User: The target is a DUF6894 family protein from Lichenihabitans sp. Uapishka_5.

Target sequence: MPFLFIHLRDSEYCARDEGAEFDTPEAALAFGVKGAVALASEEIGKGHQGTAIVVNIEQEDGTRLLTSAVAVSVSPLMAVESYDIILQ

Starting nanobody, numbered sequentially along the chain: EVQLQESGGGLVQAGGSLRLSCAASGRTSSVDIMGWFRQAPGKEREFVAEIFLRRGSTYYADSVKGRFTISRDNAKNTVYLQMNSLKPEDTAVYYCAAKNRFARDWHYWGQGTQVTVSS

In silico complex, binder last:
Amino acid sequence: MPFLFIHLRDSEYCARDEGAEFDTPEAALAFGVKGAVALASEEIGKGHQGTAIVVNIEQEDGTRLLTSAVAVSVSPLMAVESYDIILQ
Amino acid sequence: EVQLQESGGGLVQAGGSLRLSCAASGRTSSVDIMGWFRQAPGKEREFVAEIFLRRGSTYYADSVKGRFTISRDNAKNTVYLQMNSLKPEDTAVYYCAAKNRFARDWHYWGQGTQVTVSS
């Protein structure tokens, strides 16, 4: 079973990871994506309008095997003054 | 829900040593990382050290490297901070903290233990 690293990062933060064994790189990615969803949920709960978390699956030597991203955004519904913009 | 209890704080002369302990209880299976923070009066809380419980990887703030050592005893659900060559600027309330593997924020905090280093 390969020993792999899961790195979650956004524009301001990169989580450290000490690694673990996974059946496949795809299994590691699925695990990392679940973690990224939880992290994004926490960031939105602080009142951020959006966040994007990059998930990288790497070997010990830093070789990137897989990458994905989880992005969440909260869009306000636009008021009447935005109506003119939509018609253009 | 995890409870953290610090102990081992006190008064020590500069150049001396102290060992802090933090015992975790409750749903400790959800805790992957434990660490120490400190806060001096009028200052923001600052990171001191952390340890990954599963494999024992450690990380330190630059201000304490070479003087402080974090360690763990997983059988006791306890982490330790060995503080050597203490300086007056190490005077602070020391807090134990814990989080899961991917968390950005530390979810669990102890009540703190006072460390006072006299010149």
């Amino acid at each position: 079973m390969p020993f792999l690293f899961i790195h979650l990062r956004d524009s301001e933060y990169c989580a450290r990871d000490e690694g673990a064994e996974f059946d496949t790189p795809e299994a590691a990615l699925a695990f990392g994506v679940k973690g990224a969803v939880a992290l994004a949920s926490e960031e939105i709960g602080k009142g951020h309008q959006g966040t994007a978390i990059v998930v990288n699956i790497e070997q010990e030597d830093g070789t990137r095997l897989l990458t994905s991203a989880v992005a969440v955004s909260v869009s306000p519904l636009m008021a009447v003054e935005s109506y003119d913009i939509i018609l253009q | 829900e995890v409870q953290l209890q610090e102990s081992g704080g006190g008064l020590v002369q500069a150049g001396g040593s102290l060992r802090l302990s933090c015992a975790a209880s409750g749903r400790t299976s959800s805790v992957d990382i434990m660490g120490w923070f400190r806060q001096a009066p009028g200052k923001e809380r600052e990171f001191v050290a952390e340890i990954f419980l599963r494999r024992g990887s450690t990380y330190y703030a630059d201000s304490v490297k070479g003087r402080f050592t974090i360690s763990r005893d997983n059988a006791k659900n306890t982490v330790y901070l060995q503080m050597n060559s203490l300086k007056p600027e190490d005077t602070a309330v020391y807090y134990c903290a814990a989080k899961n593997r991917f968390a950005r924020d530390w979810h669990y905090w102890g009540q703190g233990t006072q460390v006072t280093v006299s010149s």

Model: All structures and binding outcomes here are computational estimates, and none has been measured.

User: Would the nanobody changes p.Ala103Gly and p.Arg104Leu hurt how it sticks to the target?

Model: Yes, they're predicted to hurt. In CDR3, Gly103 loses alanine's backbone hydrogen bond to target Tyr13. Leu104 rests against target Asp10, Tyr13, Ala15 and Leu39, but gives up arginine's salt bridges to Asp10 and Glu43. The new packing apparently cannot cover these losses, so the starting design remains the current lead.

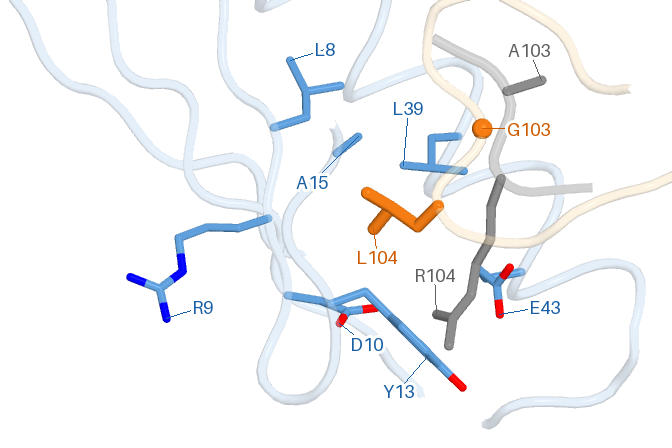
Changes p.Ala103Gly and p.Arg104Leu, with old side chains gray, new ones orange, and target residues including Asp10, Tyr13 and Glu43 blue. Each close-up shows one of several predicted models, with close polar atoms joined by dashes; the description keeps to bonds found in a majority of the models.

User: Is binding diminished in the mutant with p.Arg54Met and p.Arg101Ile?

Model: Yes, predicted binding is greatly diminished, and no reliable complex emerges. Arg54 in CDR2 only grazes target Glu18, whereas Arg101 in CDR3 pairs with target Asp17 and lies against Phe31. Losing that salt bridge is the likelier cause, though neither change is tested alone.

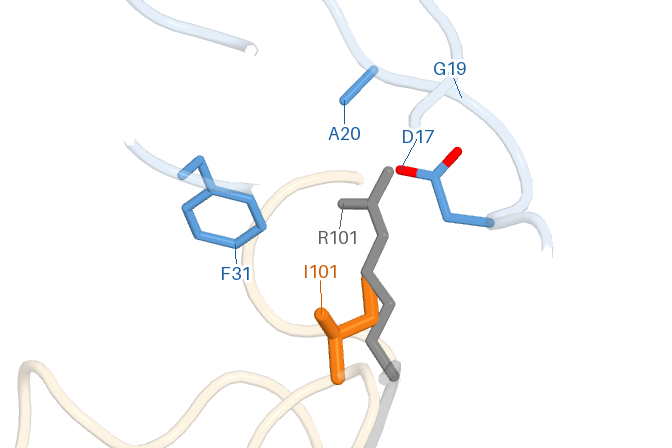
Change p.Arg101Ile beside target Asp17 and Phe31.

User: Is p.Phe52His with p.Arg54His an improvement over the current lead?

Model: No, it's a large predicted step backward, with no dependable binding arrangement. Phe52 in CDR2 covers target Arg16, Asp17 and Glu18, and a smaller, more polar histidine may do that poorly. Replacing binder Arg54 could also contribute.

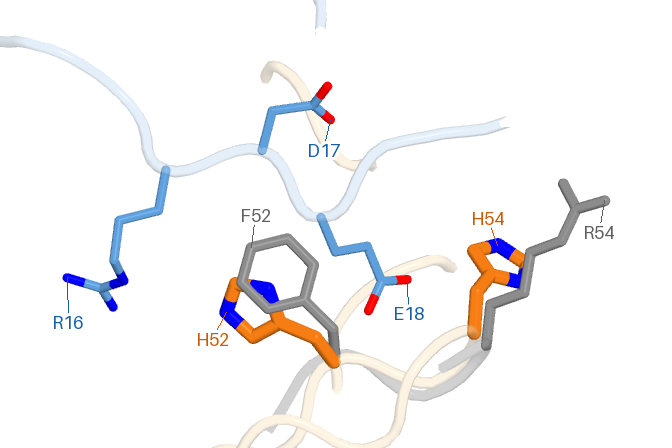
Changes p.Phe52His and p.Arg54His near target Arg16, Asp17 and Glu18.

User: Predict the direction in which p.Glu50Tyr with p.Gly56Arg shifts affinity.

Model: Downward; affinity is expected to drop. In CDR2, Tyr50 offers target Arg16 a hydrogen bond in place of glutamate's salt bridge, while Arg56, like glycine, hardly reaches target Glu18. Binder Ser57 loses its hydrogen bonds to Glu18, and binder Arg101 leaves target Phe31. A new salt bridge from binder Arg104 to target Glu12 seems insufficient compensation.

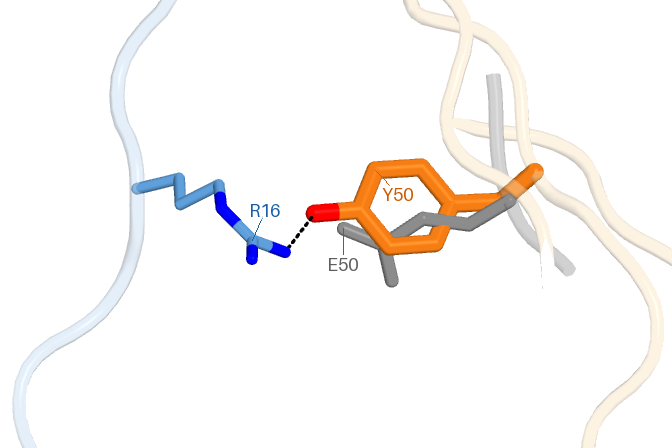
Change p.Glu50Tyr beside target Arg16.

User: Should p.Arg55Lys and p.Ala103Leu go into the affinity-maturation round?

Model: No; they're predicted to undermine binding. Lys55 in CDR2 keeps arginine's contacts with target Phe3 and Glu18. Leu103 trades the backbone hydrogen bond to target Tyr13 for packing against Ala38 and Leu39. The cost may be partly indirect, as binder Ser57, Arg101 and Arg104 each lose an interaction, with target Glu18, Phe31 and Glu43 respectively.

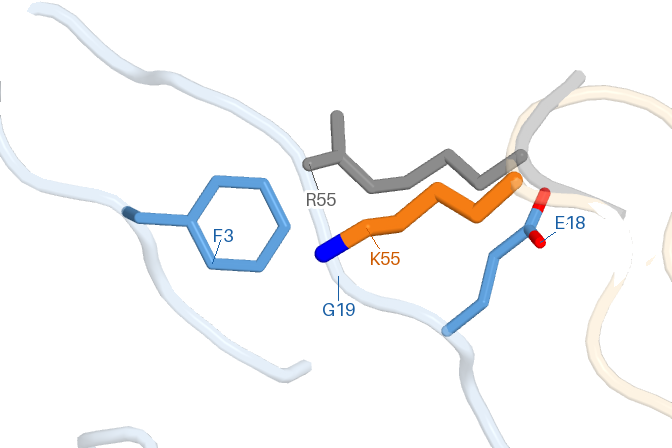
Change p.Arg55Lys near target Phe3, Glu18 and Gly19.

User: In what direction, if any, would p.Phe102Trp with p.Arg104Phe move binding?

Model: Upward, by prediction, and this mutant becomes the current lead. In CDR3, Trp102 puts a larger ring on the patch phenylalanine occupied: target Ile6, Leu8, Phe31 and Gly35. Phe104 surrenders arginine's salt bridges but nestles among target Leu8, Arg9, Asp10, Tyr13, Cys14, Ala15, Leu39 and Ile53. Burying more nonpolar surface plausibly outweighs those bridges and the lost contacts of binder Arg101 with target Phe31 and binder Ala103 with target Tyr13. The credit belongs to the pair.

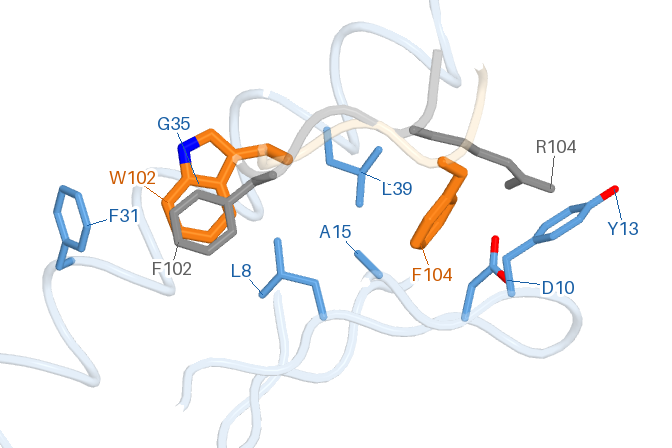
Changes p.Phe102Trp and p.Arg104Phe among target Leu8, Tyr13, Phe31 and Leu39.

User: Would p.Ser30Asp with p.Trp102Phe hurt binding?

Model: Yes, it's predicted to hurt. Neither serine nor aspartate at CDR1 position 30 steadily contacts the target. Phe102 reaches the same target residues as tryptophan, so the smaller ring probably fills that patch less fully, although the added charge could matter.

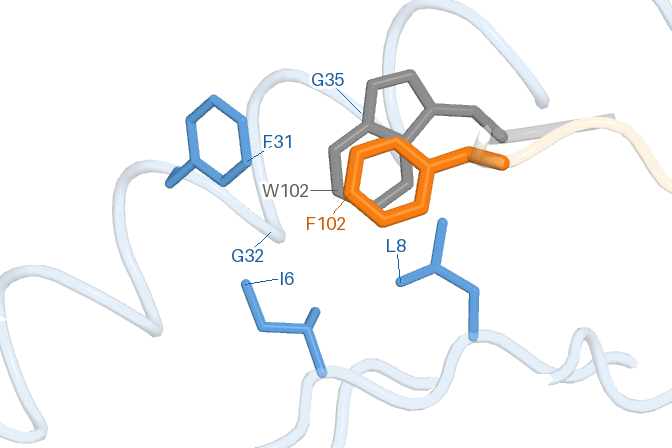
Change p.Trp102Phe against target Ile6, Leu8, Phe31 and Gly35.

User: Is binding diminished with p.Gly56Phe and p.Trp102Tyr?

Model: Yes, sharply diminished in the prediction, which cannot place the nanobody reliably. Tyr102 would bring a hydroxyl to tryptophan's nonpolar target patch, and Phe56 might distort CDR2 where glycine just brushes target Glu18. Either could be responsible.

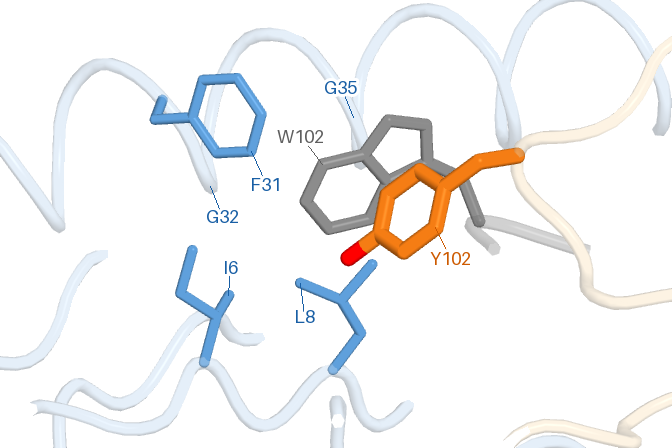
Change p.Trp102Tyr near target Ile6, Leu8 and Phe31.

User: Is p.Gly56Asn with p.Trp102Leu an improvement over the current lead?

Model: No, it's a major computed setback, without a credible docked structure. Leucine is hydrophobic but may be too small to span target Ile6, Leu8, Phe31 and Gly35 as tryptophan does. The binder may also need the backbone freedom of Gly56.

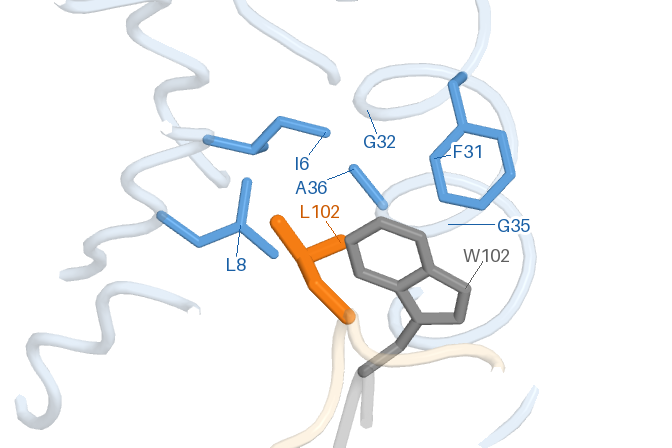
Change p.Trp102Leu near target Ile6, Leu8, Phe31 and Gly35.

User: Predict how p.Phe52Tyr with p.Phe104Met shifts affinity.

Model: Downward; predicted affinity drops steeply, and the binding geometry is uncertain. Flexible methionine may not reproduce the broad contact of binder Phe104 around target Tyr13 and Leu39. The hydroxyl of binder Tyr52 may also fit poorly beside target Arg16 to Glu18.

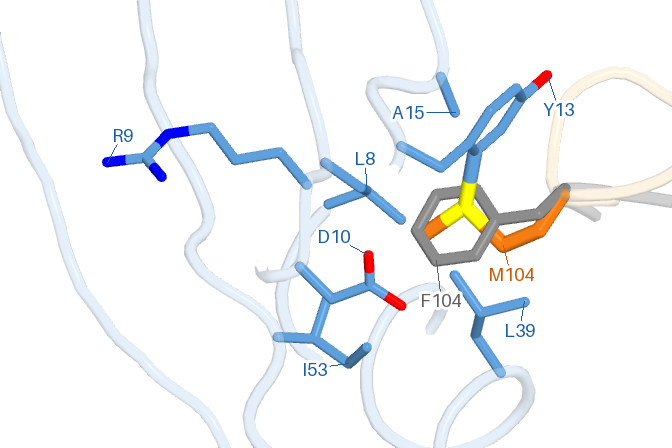
Change p.Phe104Met among target Leu8, Tyr13, Leu39 and Ile53.

User: Should p.Phe104Thr and p.Asp105Glu go into affinity maturation?

Model: No; they're expected to undermine binding severely, and no trustworthy complex forms. Threonine is probably too small for the site Phe104 fills. In CDR3, Asp105 pairs with target Lys46 but sits near the like-charged Glu43, a conflict glutamate would presumably retain.

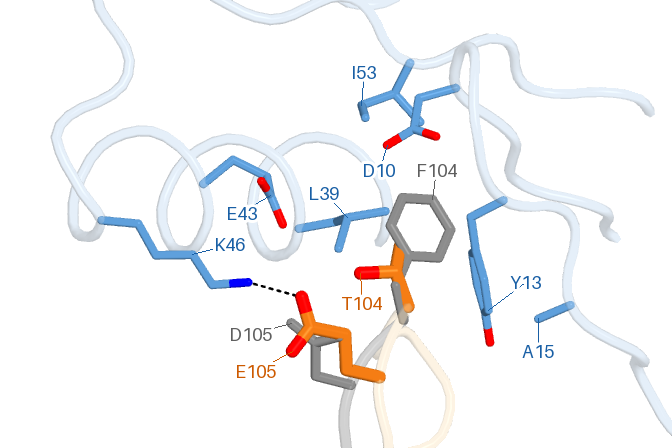
Changes p.Phe104Thr and p.Asp105Glu near target Tyr13, Leu39, Glu43 and Lys46.

User: In what direction, if any, would p.Glu50Leu with p.Tyr59Leu move binding?

Model: Far downward, as modelled. Both original CDR2 residues hold target Arg16, Glu50 by a salt bridge and Tyr59 by packing. Leu50 makes no lasting contact and Leu59 only skims Arg16, suggesting that this arginine favors an acid and a ring as partners. Binder Ser57 also loses its backbone hydrogen bond to target Glu18, and binder Phe104 slips off target Leu8.

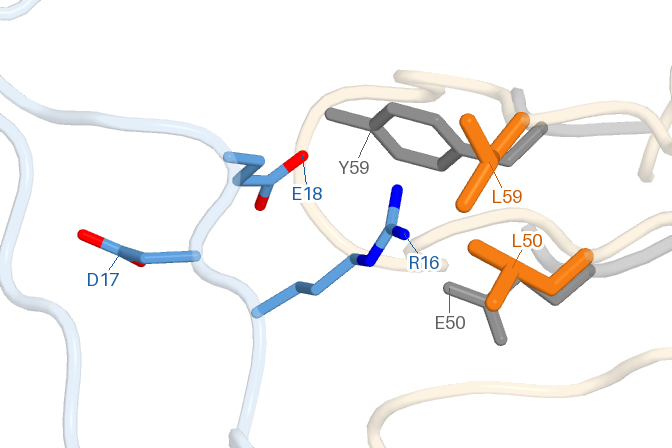
Changes p.Glu50Leu and p.Tyr59Leu beside target Arg16, Asp17 and Glu18.

User: Would p.Tyr59Leu with p.Arg101Asn hurt how the nanobody sticks?

Model: Yes, it's predicted to hurt badly, leaving no convincing bound arrangement. Short, neutral asparagine cannot replace arginine's salt bridge to target Asp17, and leucine removes the ring against target Arg16. Both losses may count.

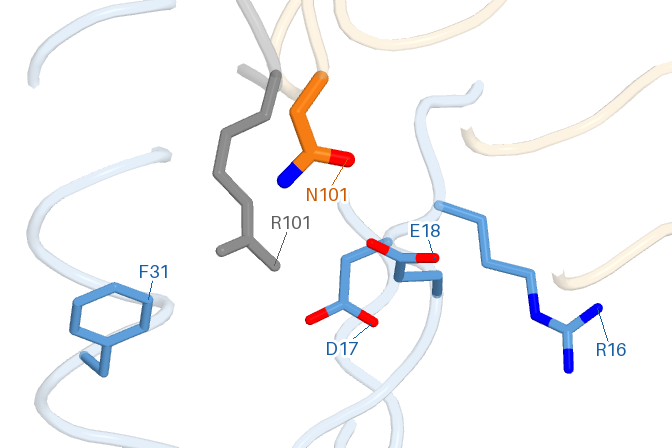
Change p.Arg101Asn near target Arg16, Asp17 and Phe31.

User: Is binding diminished with p.Arg101Phe and p.Trp102Phe?

Model: Yes, computed binding is greatly diminished, with no reliable placement. The earlier mutant that restores Phe102 still docks against target Phe31 and suffers less. That points to the lost salt bridge between binder Arg101 and target Asp17 as the additional cost.

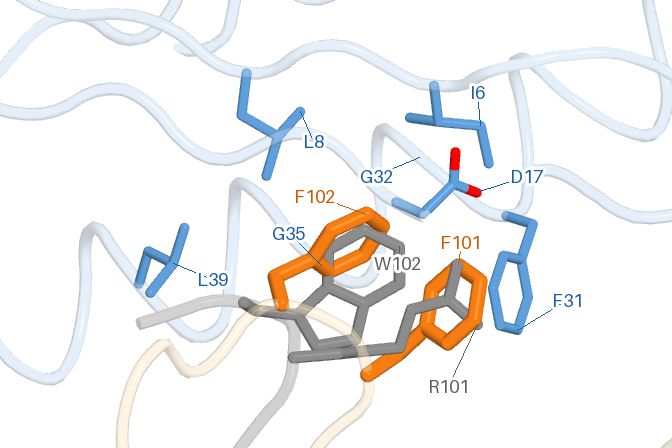
Changes p.Arg101Phe and p.Trp102Phe near target Leu8, Asp17 and Phe31.

User: Is p.Ala103Phe with p.Asp105Trp an improvement over the current lead?

Model: Yes, a predicted improvement, and it becomes the current lead. Where alanine makes only glancing contact, Phe103 lies against Ala38, Leu39 and Glu42 on the target's helix. Trp105 gives up the salt bridge to target Lys46, but removes the repulsion near Glu43 and covers Leu39, Glu42, Glu43 and Lys46. Binder Trp102 also gains target Gly32, while binder Phe104 loses target Ile53 and binder His107 its hydrogen bond to target Glu42. Better helix coverage and charge relief may together explain the gain.

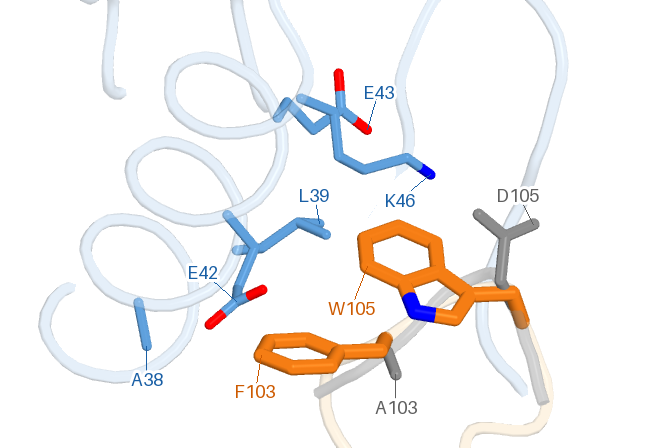
Changes p.Ala103Phe and p.Asp105Trp along target Ala38, Leu39, Glu42, Glu43 and Lys46.

User: Predict the direction in which p.Arg55Lys with p.Phe104Tyr shifts affinity.

Model: Downward; affinity is expected to fall sharply, and the complex cannot be modelled with confidence. Tyrosine's hydroxyl may not fit where binder Phe104 sits among target Asp10, Tyr13 and Leu39. However, Lys55, replacing the arginine against target Phe3 and Glu18, also appears in an earlier losing mutant and may share the blame.

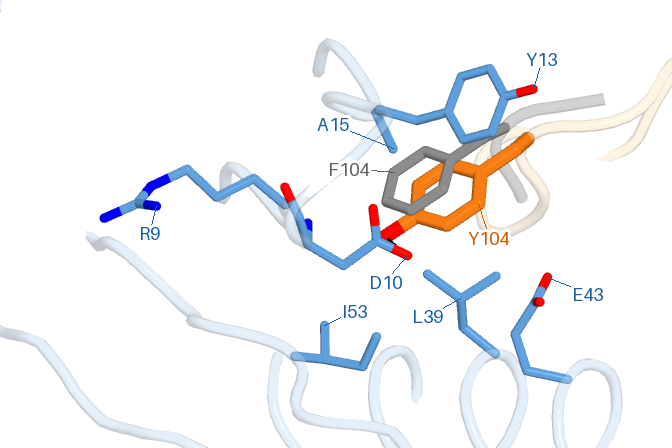
Change p.Phe104Tyr among target Asp10, Tyr13, Ala15 and Leu39.

User: Should p.Trp105His and p.His107Arg go into affinity maturation?

Model: Yes; they're predicted to boost binding, making this mutant the current lead. His105 exchanges tryptophan's helix contacts for packing against target Tyr13. Further along CDR3, Arg107 forms a salt bridge with target Glu42, where histidine has no stable contact in the previous lead. Matching this acidic part of the helix plausibly offsets the lost packing, though the changes aren't separated.

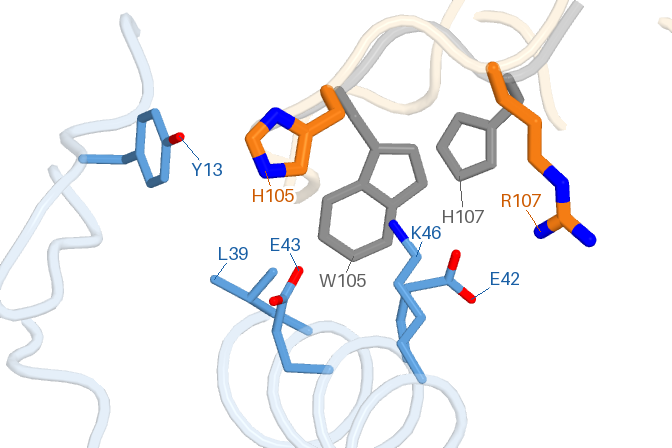
Changes p.Trp105His and p.His107Arg near target Tyr13, Leu39, Glu42 and Glu43.

User: Which design is best overall, and what does this target want from a binder?

Model: The best carries p.Phe102Trp, p.Ala103Phe, p.Arg104Phe, p.Asp105His and p.His107Arg. It is predicted to bind far better than the start, with a confidently modelled interface.

Its sequence: EVQLQESGGGLVQAGGSLRLSCAASGRTSSVDIMGWFRQAPGKEREFVAEIFLRRGSTYYADSVKGRFTISRDNAKNTVYLQMNSLKPEDTAVYYCAAKNRWFFHWRYWGQGTQVTVSS

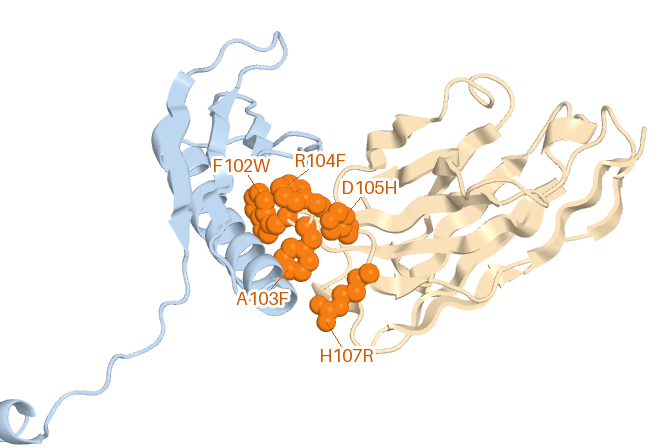
The whole final complex, with the target pale blue, the binder pale orange and side chains that differ from the start as orange spheres.

The predictions favor an aromatic CDR3 core: Trp102 on the nonpolar patch around target Ile6, Leu8 and Phe31, Phe103 against the target's helix, and Phe104 between the target's Tyr13 loop and Leu39. Positive charges flank it, with binder Arg101 meeting target Asp17 and binder Arg107 meeting target Glu42. At binder position 105, tryptophan and histidine each appear in an improving pair, suggesting that a ring suits it better than an acid.

They also favor keeping CDR2 intact: acidic Glu50 and aromatic Tyr59 for target Arg16, Phe52 across target Arg16 to Glu18, and Arg55 and Ser57 for hydrogen bonds to target Glu18. They disfavor removing the charge at binder position 50 or 101, putting smaller side chains or tyrosine at 102 or 104, and replacing binder Phe52, Arg54 or Gly56. Because every mutant combines two changes, these preferences for single positions remain inferences.